# Supplementary Note: Side-chain edits in an antibody Fv facing sucrose-6-phosphate hydrolase

The target is a sucrose-6-phosphate hydrolase from *Hydrogenibacillus schlegelii*, possibly a single domain of it. The binder is an antibody Fv with a heavy chain (HC) and a light chain (LC), each numbered sequentially from its first residue.

Target sequence: MAVTRGDRLEIDLTFDVARSTAHRFGIDVRASSNRRERTRLLYDRRARRFRFDRSRSGIVGGVREVSLSAERLRLHLFIDRSSVELFVNDGERSFTARVYPDPGSDGVLIFAEGGAVVVESMRVWRLKNIWAGMLH

Starting binder sequence: VH: EVQLQQSGAELVRPGALVKLSCKASGFTLTDYGVHWVKQRPEQGLELIGWIDPAEGEIIYDPKFQDKASITADTSSNTAYLQLSSLTSEDTAVYYCARTGKGLAYYWGQGTTLTVSS VL: DIKMTQSPSSMSASLGESVTITCKASRDDDIYVSWYQQKPWKSPKTLIYYDDSLADGVPSRFSGSGSGQDYSLTISSLESDDTATYYCLQVYGDTQTFGSGTKLELK

Structure prediction before any mutation:
């Protein structure tokens, strides 16, 4: 499900895992219009693993995984063109990585596999490039 | 326009060291990853490794871990491949490539390396 | 070990025919495949990326398909300019593995 577009965003997204029936779900950022390029943030409920997957975002490799069991999943993301920073469940896990998508890949989508996902809340803010104004 | 201009052909002796260059134009090197690919005469393509110039992360294919050294100079917008302890098996064309739509999308013209006694 | 099995190693075909080149990936999840064309003395040229997305400037008679471990490149309405060697590439995590190549010749 397409949510918004942007390459400089702050996103605060909470899933109600206990009420969700999907086996795998999450959010794609920096997605192309045909969704084949993307940075994928995925929770696998059966495996109890969270995955930060940038392997379709212009780089060799870039899949990072951690064990995670949760009844609520809060994803707090900061996207700044080629940078994605993520805090999971108030910092219980964190990820920071570079991504290298085509500049036109700015889609943001929620996905679910094998059932439905319950989104408890989602907020999106557009960010400015503050470094452009600080060096004189 | 996106371009990768590779250094010219090299003829070197066994045991020597060579450093090949890949100069980027039309984009900033730190905004993309750069891959190096080897192709021996009449053979297929082999990944050597890649570099993320912004973070300095470098990944090598295990076959090249002790053979290759990949670096980048962001001030000159240039990536480098250094090959050491050269043998006849290192005689090949070496390509650099940048990401774009998928991996290894924009290719350099290749550099021919000949290792000859 | 990551392996990409490409077949056939070579083929001949006539102008106007369709041909299919296949690659079998060693992994069936979280991978994608790209396809490249290489003419003698030239750099590889990207044809297909992310399994089935057509690269810019590539004619629509080239198409990619596949899922799981089985991937193919189809060239319809063959032209003489299609004489080349074709390579697939499997991408899984930090690992890329090229197929061995398929040399296509027009009769």
């Amino acid at each position: 499900m397409a949510v918004t577009r942007g390459d400089r965003l702050e996103i605060d997204l909470t899933f109600d895992v206990a009420r969700s029936t999907a086996h795998r779900f999450g959010i794609d950022v920096r997605a192309s219009s045909n969704r084949r390029e993307r940075t994928r943030l995925l929770y696998d409920r059966r495996a109890r693993r969270f995955r930060f997957d940038r392997s379709r975002s212009g780089i060799v490799g870039g899949v990072r995984e951690v064990s995670l069991s949760a009844e609520r999943l809060r994803l707090h993301l900061f996207i700044d063109r080629s940078s994605v920073e993520l805090f999971v469940n108030d910092g219980e896990r964190s990820f920071t990585a570079r991504v290298y998508p085509d500049p036109g890949s700015d889609g943001v989508l929620i996905f679910a596999e094998g059932g439905a996902v319950v989104v408890e809340s989602m907020r999106v803010w557009r960010l400015k490039n503050i470094w452009a104004g600080m060096l004189h | 326009e996106v371009q990768l201009q590779q250094s010219g052909a090299e003829l070197v002796r066994p045991g020597a060291l060579v450093k090949l260059s890949c100069k980027a134009s039309g984009f900033t090197l730190t905004d993309y990853g750069v891959h190096w690919v080897k192709q021996r005469p009449e053979q297929g393509l082999e990944l050597i490794g890649w570099i993320d110039p912004a973070e300095g992360e470098i990944i090598y294919d295990p076959k090249f871990q002790d053979k290759a050294s990949i670096t980048a100079d962001t001030s000159s917008n240039t990536a480098y491949l250094q090959l050491s302890s050269l043998t006849s098996e290192d005689t090949a064309v070496y390509y650099c490539a940048r990401t774009g739509k998928g991996l290894a999308y924009y290719w350099g013209q290749g550099t021919t390396l000949t290792v000859s006694s | 070990d990551i392996k990409m099995t490409q077949s056939p190693s070579s083929m001949s075909a006539s102008l106007g025919e369709s041909v299919t080149i296949t690659c079998k990936a060693s992994r069936d999840d979280d991978i994608y495949v790209s396809w490249y064309q290489q003419k003698p003395w030239k750099s590889p040229k990207t044809l297909i990326y992310y399994d089935d997305s057509l690269a810019d400037g590539v004619p629509s008679r080239f198409s990619g398909s596949g899922s799981g471990q089985d991937y193919s490149l189809t060239i319809s309405s063959l032209e003489s300019d299609d004489t080349a060697t074709y390579y697939c590439l499997q991408v899984y995590g930090d690992t890329q593995t090229f197929g061995s190549g398929t040399k296509l010749e027009l009769k």

The target surface considered here is rich in arginine. R24, R40, R51, R64 and R98 lie in strands, with D53, V63, T96 and A97 among them. The neighboring loops carry R36, R38, R54 and R56, the small or apolar stretch G58, I59, V60, G61 and G62, and also S55, Y100 and D102. Positive charge therefore dominates, interrupted by a narrow apolar strip.

No laboratory affinity measurement backs the outcomes below; they are predictions, and the structures are computed too. Each variant is compared with the parent sequence, meaning the best design so far, and its edits are kept only if it is predicted to improve on that parent.

## CDR-H2 and CDR-H3 with CDR-L1 and CDR-L2

The first parent sequence is the starting binder. Its modelled placement on the target is not reliable, so the contacts of its residues cannot be stated.

The first variant combines HC K101N, in CDR-H3, with LC Y50V, in CDR-L2. One edit replaces a positive charge with a neutral amide; the other replaces a large aromatic ring with a small aliphatic side chain. The interaction between the target and the K101N/Y50V variant suffers, according to the prediction, and the parent sequence stays. The placement remains unreliable, so contacts offer no explanation.

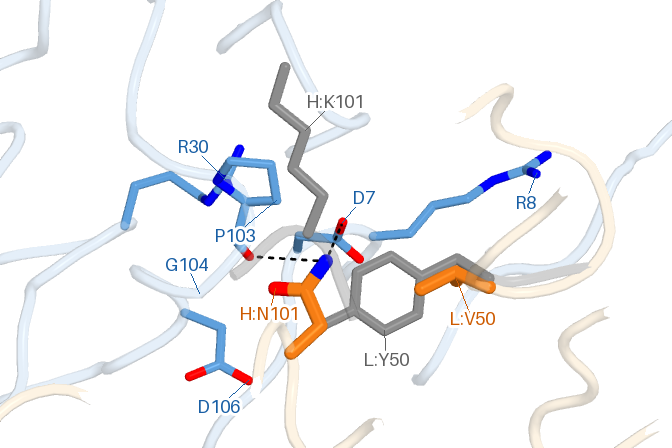
HC K101N and LC Y50V near target D7, R8, R30, P103, G104 and D106, with old side chains gray, new ones orange, target residues blue, and the old binder laid onto the new pose. Throughout, dashed lines are the polar contacts of just the one model drawn; a bond that most other predictions lack is treated as absent in the text.

The next variant carries LC Y32W in CDR-L1 and LC D52P in CDR-L2. Y32W exchanges one aromatic residue for a larger one, while D52P removes an acidic side chain. Binder with Y32W and D52P: a weaker predicted hit than the running best, so neither edit is kept. No dependable contacts emerge. Losing a negative charge opposite so many arginines is a plausible cause, though the pairing leaves this open.

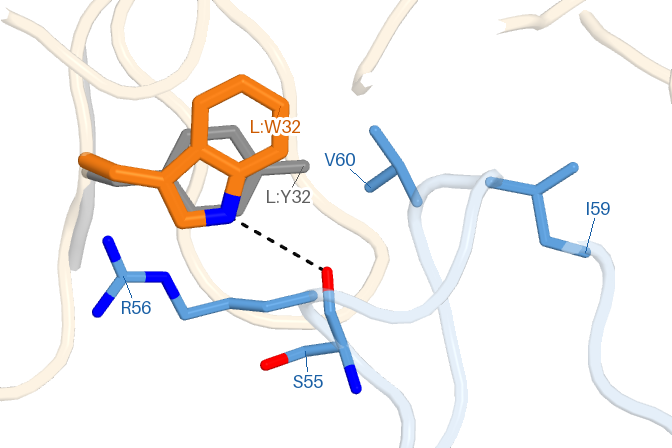
LC Y32W beside target S55, R56, I59 and V60.

HC W50F, in CDR-H2, is then paired with LC D51Q, in CDR-L2. Phenylalanine keeps an aromatic ring but is smaller than tryptophan, and glutamine is polar without the charge of aspartate. The W50F/D51Q variant shows poorer predicted binding, and the parent sequence is unchanged. Again there is no trustworthy interface to inspect; the lost acidic charge may contribute.

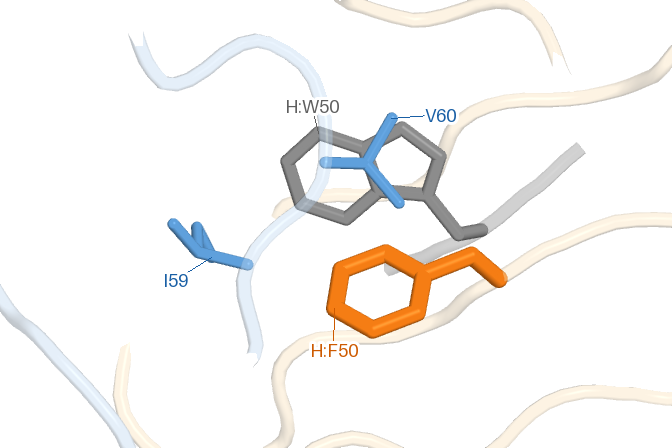
HC W50F beside target I59 and V60.

The same heavy-chain position is edited as HC W50Y, together with LC Y50R. Here a tyrosine replaces the tryptophan, and an arginine replaces the light-chain tyrosine. The W50Y/Y50R variant binds the target worse, probably, in the model's estimate, and is not carried forward. Its placement is also uncertain. A likely contributor is repulsion between the added positive charge and the basic target surface.

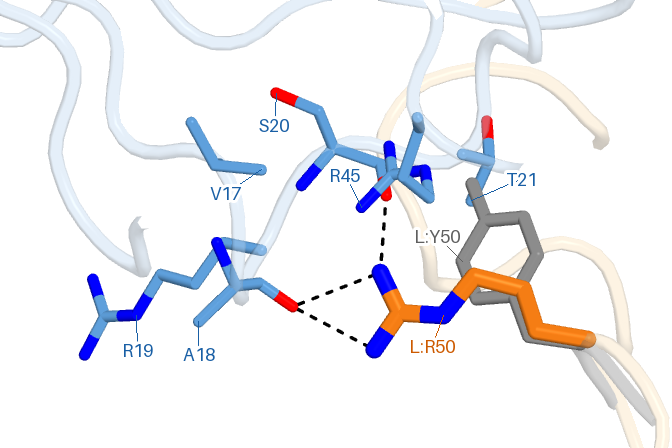
LC Y50R near target V17, A18, R19, S20, T21 and R45, with the old binder laid onto the new pose.

HC L103T, in CDR-H3, comes with LC Y50I. The first edit trades an apolar side chain for a smaller polar one; the second trades an aromatic side chain for an aliphatic one. The interaction between the target and the L103T/Y50I variant suffers in the prediction, and the parent sequence remains in place. Without a reliable pose, the contacts do not say which edit matters.

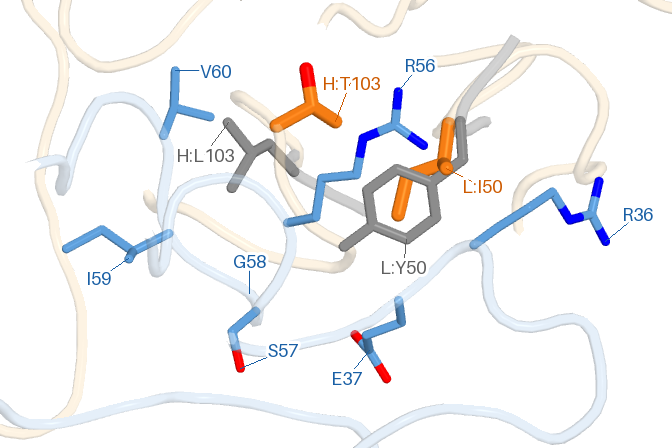
HC L103T and LC Y50I near target R36, E37, R56, S57, G58, I59 and V60.

## CDR-H3 with CDR-L2 and CDR-L3

HC T99A, in CDR-H3, is combined with LC G93L, in CDR-L3. The old threonine and glycine have no assignable contacts. Binder with T99A and G93L: a far stronger predicted hit than the running best, and it becomes the parent sequence. The model now settles on a confident placement. LC L93 lies against target R51 and V63, while HC A99 makes only marginal contact with G58. The apolar surface that leucine adds probably helps, but the two edits are not separated.

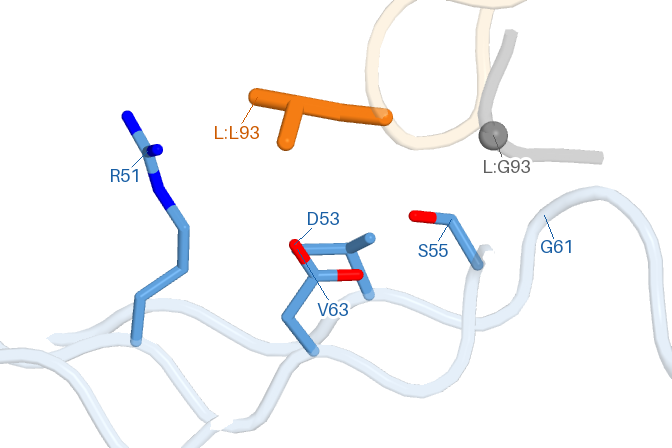
LC G93L beside target R51, D53, S55, G61 and V63.

With the pose defined, HC A99Q and LC Y50N can be read against real contacts. In the parent sequence, A99 is only marginally near target G58. LC Y50 rests against R36, E37 and R56, and its side chain hydrogen-bonds to the backbone of R56 and G58. The A99Q/Y50N variant shows far poorer predicted binding, and both edits are dropped. The confident placement disappears, taking every assignable contact at these positions with it. Crowding by the longer glutamine is possible, as is the loss of the tyrosine's contacts.

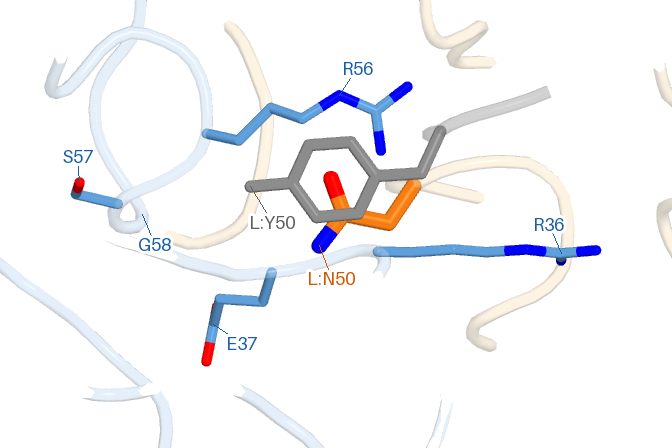
LC Y50N beside target R36, E37, R56, S57 and G58.

## CDR-H1 and CDR-H2 with CDR-L2 and CDR-L3

HC T30N, in CDR-H1, is joined to LC D94N, in CDR-L3. The old T30 has slight contact with target R98 and Y100, and D94 sits against G61 and V63. The T30N/D94N variant binds the target better, probably, by prediction, and becomes the parent sequence. HC N30 now hydrogen-bonds to R98 through its backbone. The LC N94 side chain hydrogen-bonds to the backbone of V63 while staying in contact with that residue. Elsewhere, LC D30 gains a salt bridge with R38. The new polar contacts are consistent with the gain, though it cannot be assigned to one edit.

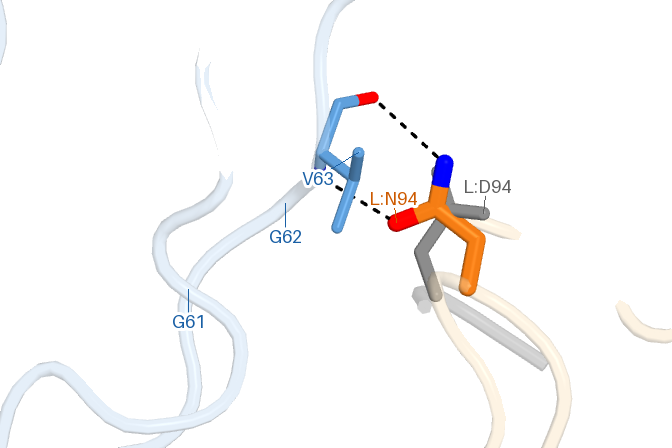
LC D94N beside target G61, G62 and V63.

HC D52N, in CDR-H2, is next paired with LC L93G. D52 forms a salt bridge with target R54, and L93 covers R51 and V63. The interaction between the target and the D52N/L93G variant suffers, the model predicts, and the parent sequence is retained. N52 keeps only slight contact with R54, V60 and Y100, and G93 only slight contact with S55 and V63. The salt bridge between LC D30 and R38 is also lost, although HC K101 gains one with E37. Reduced charge pairing and reduced apolar contact both fit the decline.

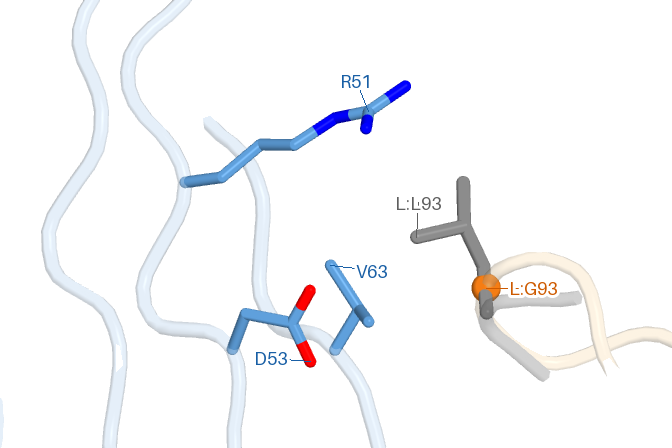
LC L93G beside target R51, D53 and V63.

HC D31E, in CDR-H1, accompanies LC Y50W. D31 forms a salt bridge with target R98. Y50 lies against R36, hydrogen-bonds to it through the backbone, and reaches the backbone of G58 with its side chain. Binder with D31E and Y50W: a predicted hit comparable to the running best, so the parent sequence stays. E31 no longer pairs with R98 and only grazes I59. W50 keeps the backbone hydrogen bond to R36 and lies against both R36 and R56, but loses the bond to G58. Elsewhere, HC K101 gains contact with D102. These gains and losses may roughly cancel.

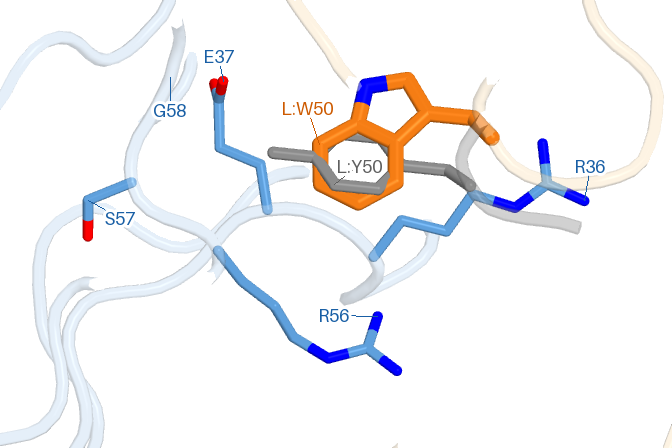
LC Y50W beside target R36, E37, R56, S57 and G58.

## CDR-H3 with the three light-chain loops

HC A99W and LC D52G put a large aromatic residue in CDR-H3 and remove an acid from CDR-L2. In the parent sequence, A99 has slight contact with target I59, and D52 forms a salt bridge with R36. The A99W/D52G variant shows far poorer predicted binding, and neither edit is kept. W99 does gain contact with I59 and V60, but G52 has no steady contact. Salt bridges from LC D52 to R36 and LC D30 to R38 disappear, as do the contact of HC L103 with V60 and the backbone hydrogen bond of LC I31 to R56. New hydrogen bonds from LC Y32, Y50 and S53 do not prevent the predicted decline. Lost charge pairing is a reasonable explanation.

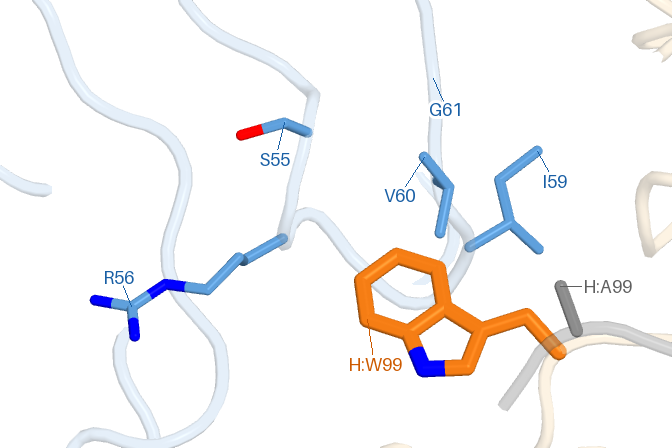
HC A99W near target S55, R56, I59, V60 and G61, with the old binder laid onto the new pose.

LC L93Y and LC N94L change neighboring CDR-L3 residues. L93 covers target R51 and V63; the N94 side chain hydrogen-bonds to the backbone of V63 and also touches that residue. The L93Y/N94L variant binds the target far worse, probably, on the computed ranking, and the parent sequence stays. No confident placement remains. Leucine at position 94 cannot make a side-chain hydrogen bond, which may matter, but the effect of L93Y is not isolated.

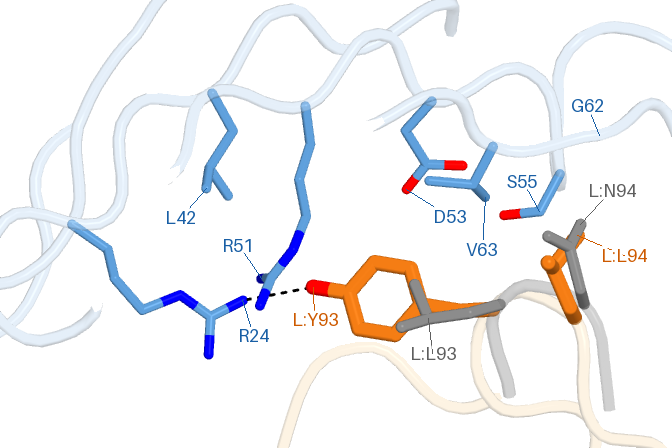
LC L93Y and N94L near target R24, L42, R51, D53, S55, G62 and V63.

LC Y50F and LC N94R affect two light-chain loops. Y50 lies against target R36 and makes a backbone hydrogen bond to it, with a side-chain bond to the backbone of G58. N94 contacts V63 as before. The interaction between the target and the Y50F/N94R variant suffers greatly in the prediction, and both edits are rejected. F50 keeps only the backbone bond to R36, having no hydroxyl to reach G58. R94 retains its predecessor's contacts with V63, so those do not explain the drop. Elsewhere, HC E55 loses contact with R98 and HC E57 its salt bridge with R64. Added positive charge on a basic surface is a plausible cause.

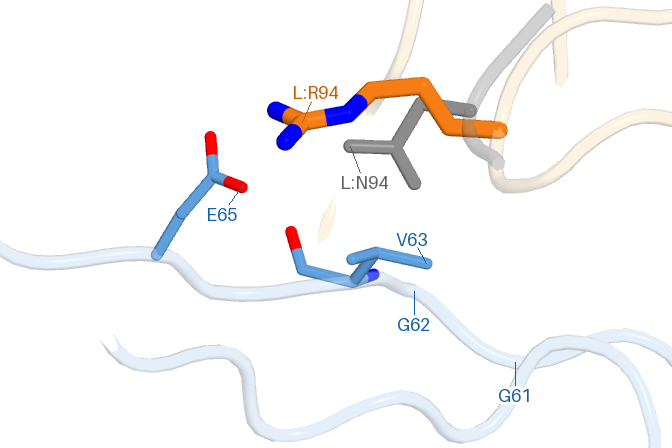
LC N94R beside target G61, G62, V63 and E65.

HC A104P is a single edit in CDR-H3, at a residue with no steady target contact. Binder with A104P: a stronger predicted hit than the running best, and it becomes the parent sequence. P104 still does not touch the target, so any benefit is indirect. HC D52 and A99 gain contact with V60, and the backbones of HC G100 and target I59 hydrogen-bond. In exchange, HC E57 loses its bond to the backbone of G62, and HC K101 and L103 lose contacts with G58 and V60. Proline restricts backbone motion, which may help hold the loop in a favorable shape.

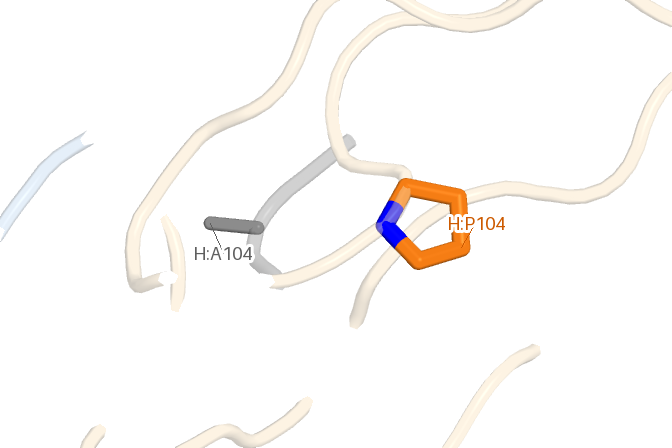
HC A104P in CDR-H3, with the old binder laid onto the new pose and no target residue close enough to be drawn.

LC Y32M, in CDR-L1, is combined with LC Y50S. The Y32 side chain hydrogen-bonds to the backbone of target S55 and rests against R56; Y50 lies against R36, E37 and R56. The Y32M/Y50S variant shows better predicted binding and becomes the parent sequence. M32 keeps the contact with R56, whereas S50 only brushes R36. HC D52 gains a hydrogen bond and close contact with Y100, and HC E57 again bonds to the backbone of G62. Against this, LC D29 and D30 lose salt bridges with R24 and R51, and HC K101 loses a backbone bond with G58. The contacts do not clearly account for the gain.

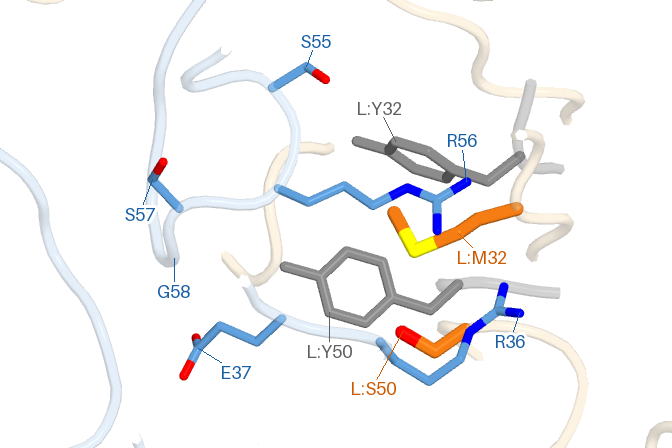
LC Y32M and Y50S near target R36, E37, S55, R56, S57 and G58.

## The complete interface

The Y32M/Y50S variant is the overall best, predicted to bind far better than the starting binder. It carries HC T30N, T99A and A104P with LC Y32M, Y50S, G93L and D94N.

Final binder sequence: VH: EVQLQQSGAELVRPGALVKLSCKASGFTLNDYGVHWVKQRPEQGLELIGWIDPAEGEIIYDPKFQDKASITADTSSNTAYLQLSSLTSEDTAVYYCARAGKGLPYYWGQGTTLTVSS VL: DIKMTQSPSSMSASLGESVTITCKASRDDDIMVSWYQQKPWKSPKTLIYSDDSLADGVPSRFSGSGSGQDYSLTISSLESDDTATYYCLQVYLNTQTFGSGTKLELK

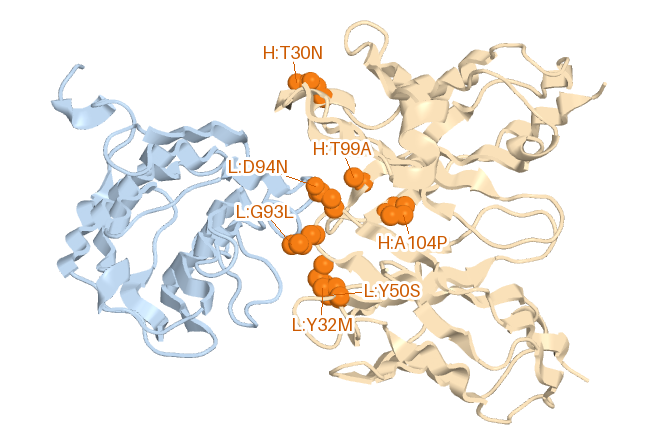
The whole final complex, with the target pale blue, the binder pale orange, and the side chains that differ from the start as orange spheres.

## What this target wants from a binder

The predictions favor acidic side chains opposite the target's arginines. In the final model, HC D31 pairs with R98, D52 with R54, E55 with R64, and E57 with both R54 and R64; LC D30 pairs with R38 and R56. Variants lacking an acid at HC 52 or at LC 51 or 52 all rank lower, though each also carries a second edit. D31E, tested with Y50W, is roughly neutral, so the exact acid at HC 31 may matter less.

Between the charged contacts, the apolar strip favors compact, well-fitted side chains. Leucine at LC 93 covers R51 and V63, and both glycine and tyrosine there appear in weaker variants. Asparagine suits LC 94, where its side chain bonds to the backbone of V63; leucine and arginine accompany large predicted losses. Alanine at HC 99 lies against I59 and V60, while glutamine and tryptophan occur in much weaker variants. HC W50 contacts G61, and neither F nor Y improves the prediction. All these comparisons involve paired edits.

LC 50 gives no simple rule: V, I, N, R and F appear in weaker variants, W in a neutral one, and S in the best, so an aromatic residue is not essential there. Only A104P is tested alone, and it suggests that loop shape can matter without direct contact.

What the predictions advise against is added positive charge facing the arginines, as in LC Y50R and N94R, and the removal of acids that pair with them. A basic residue can still fit beside an acidic one, as HC K101 does with target D102.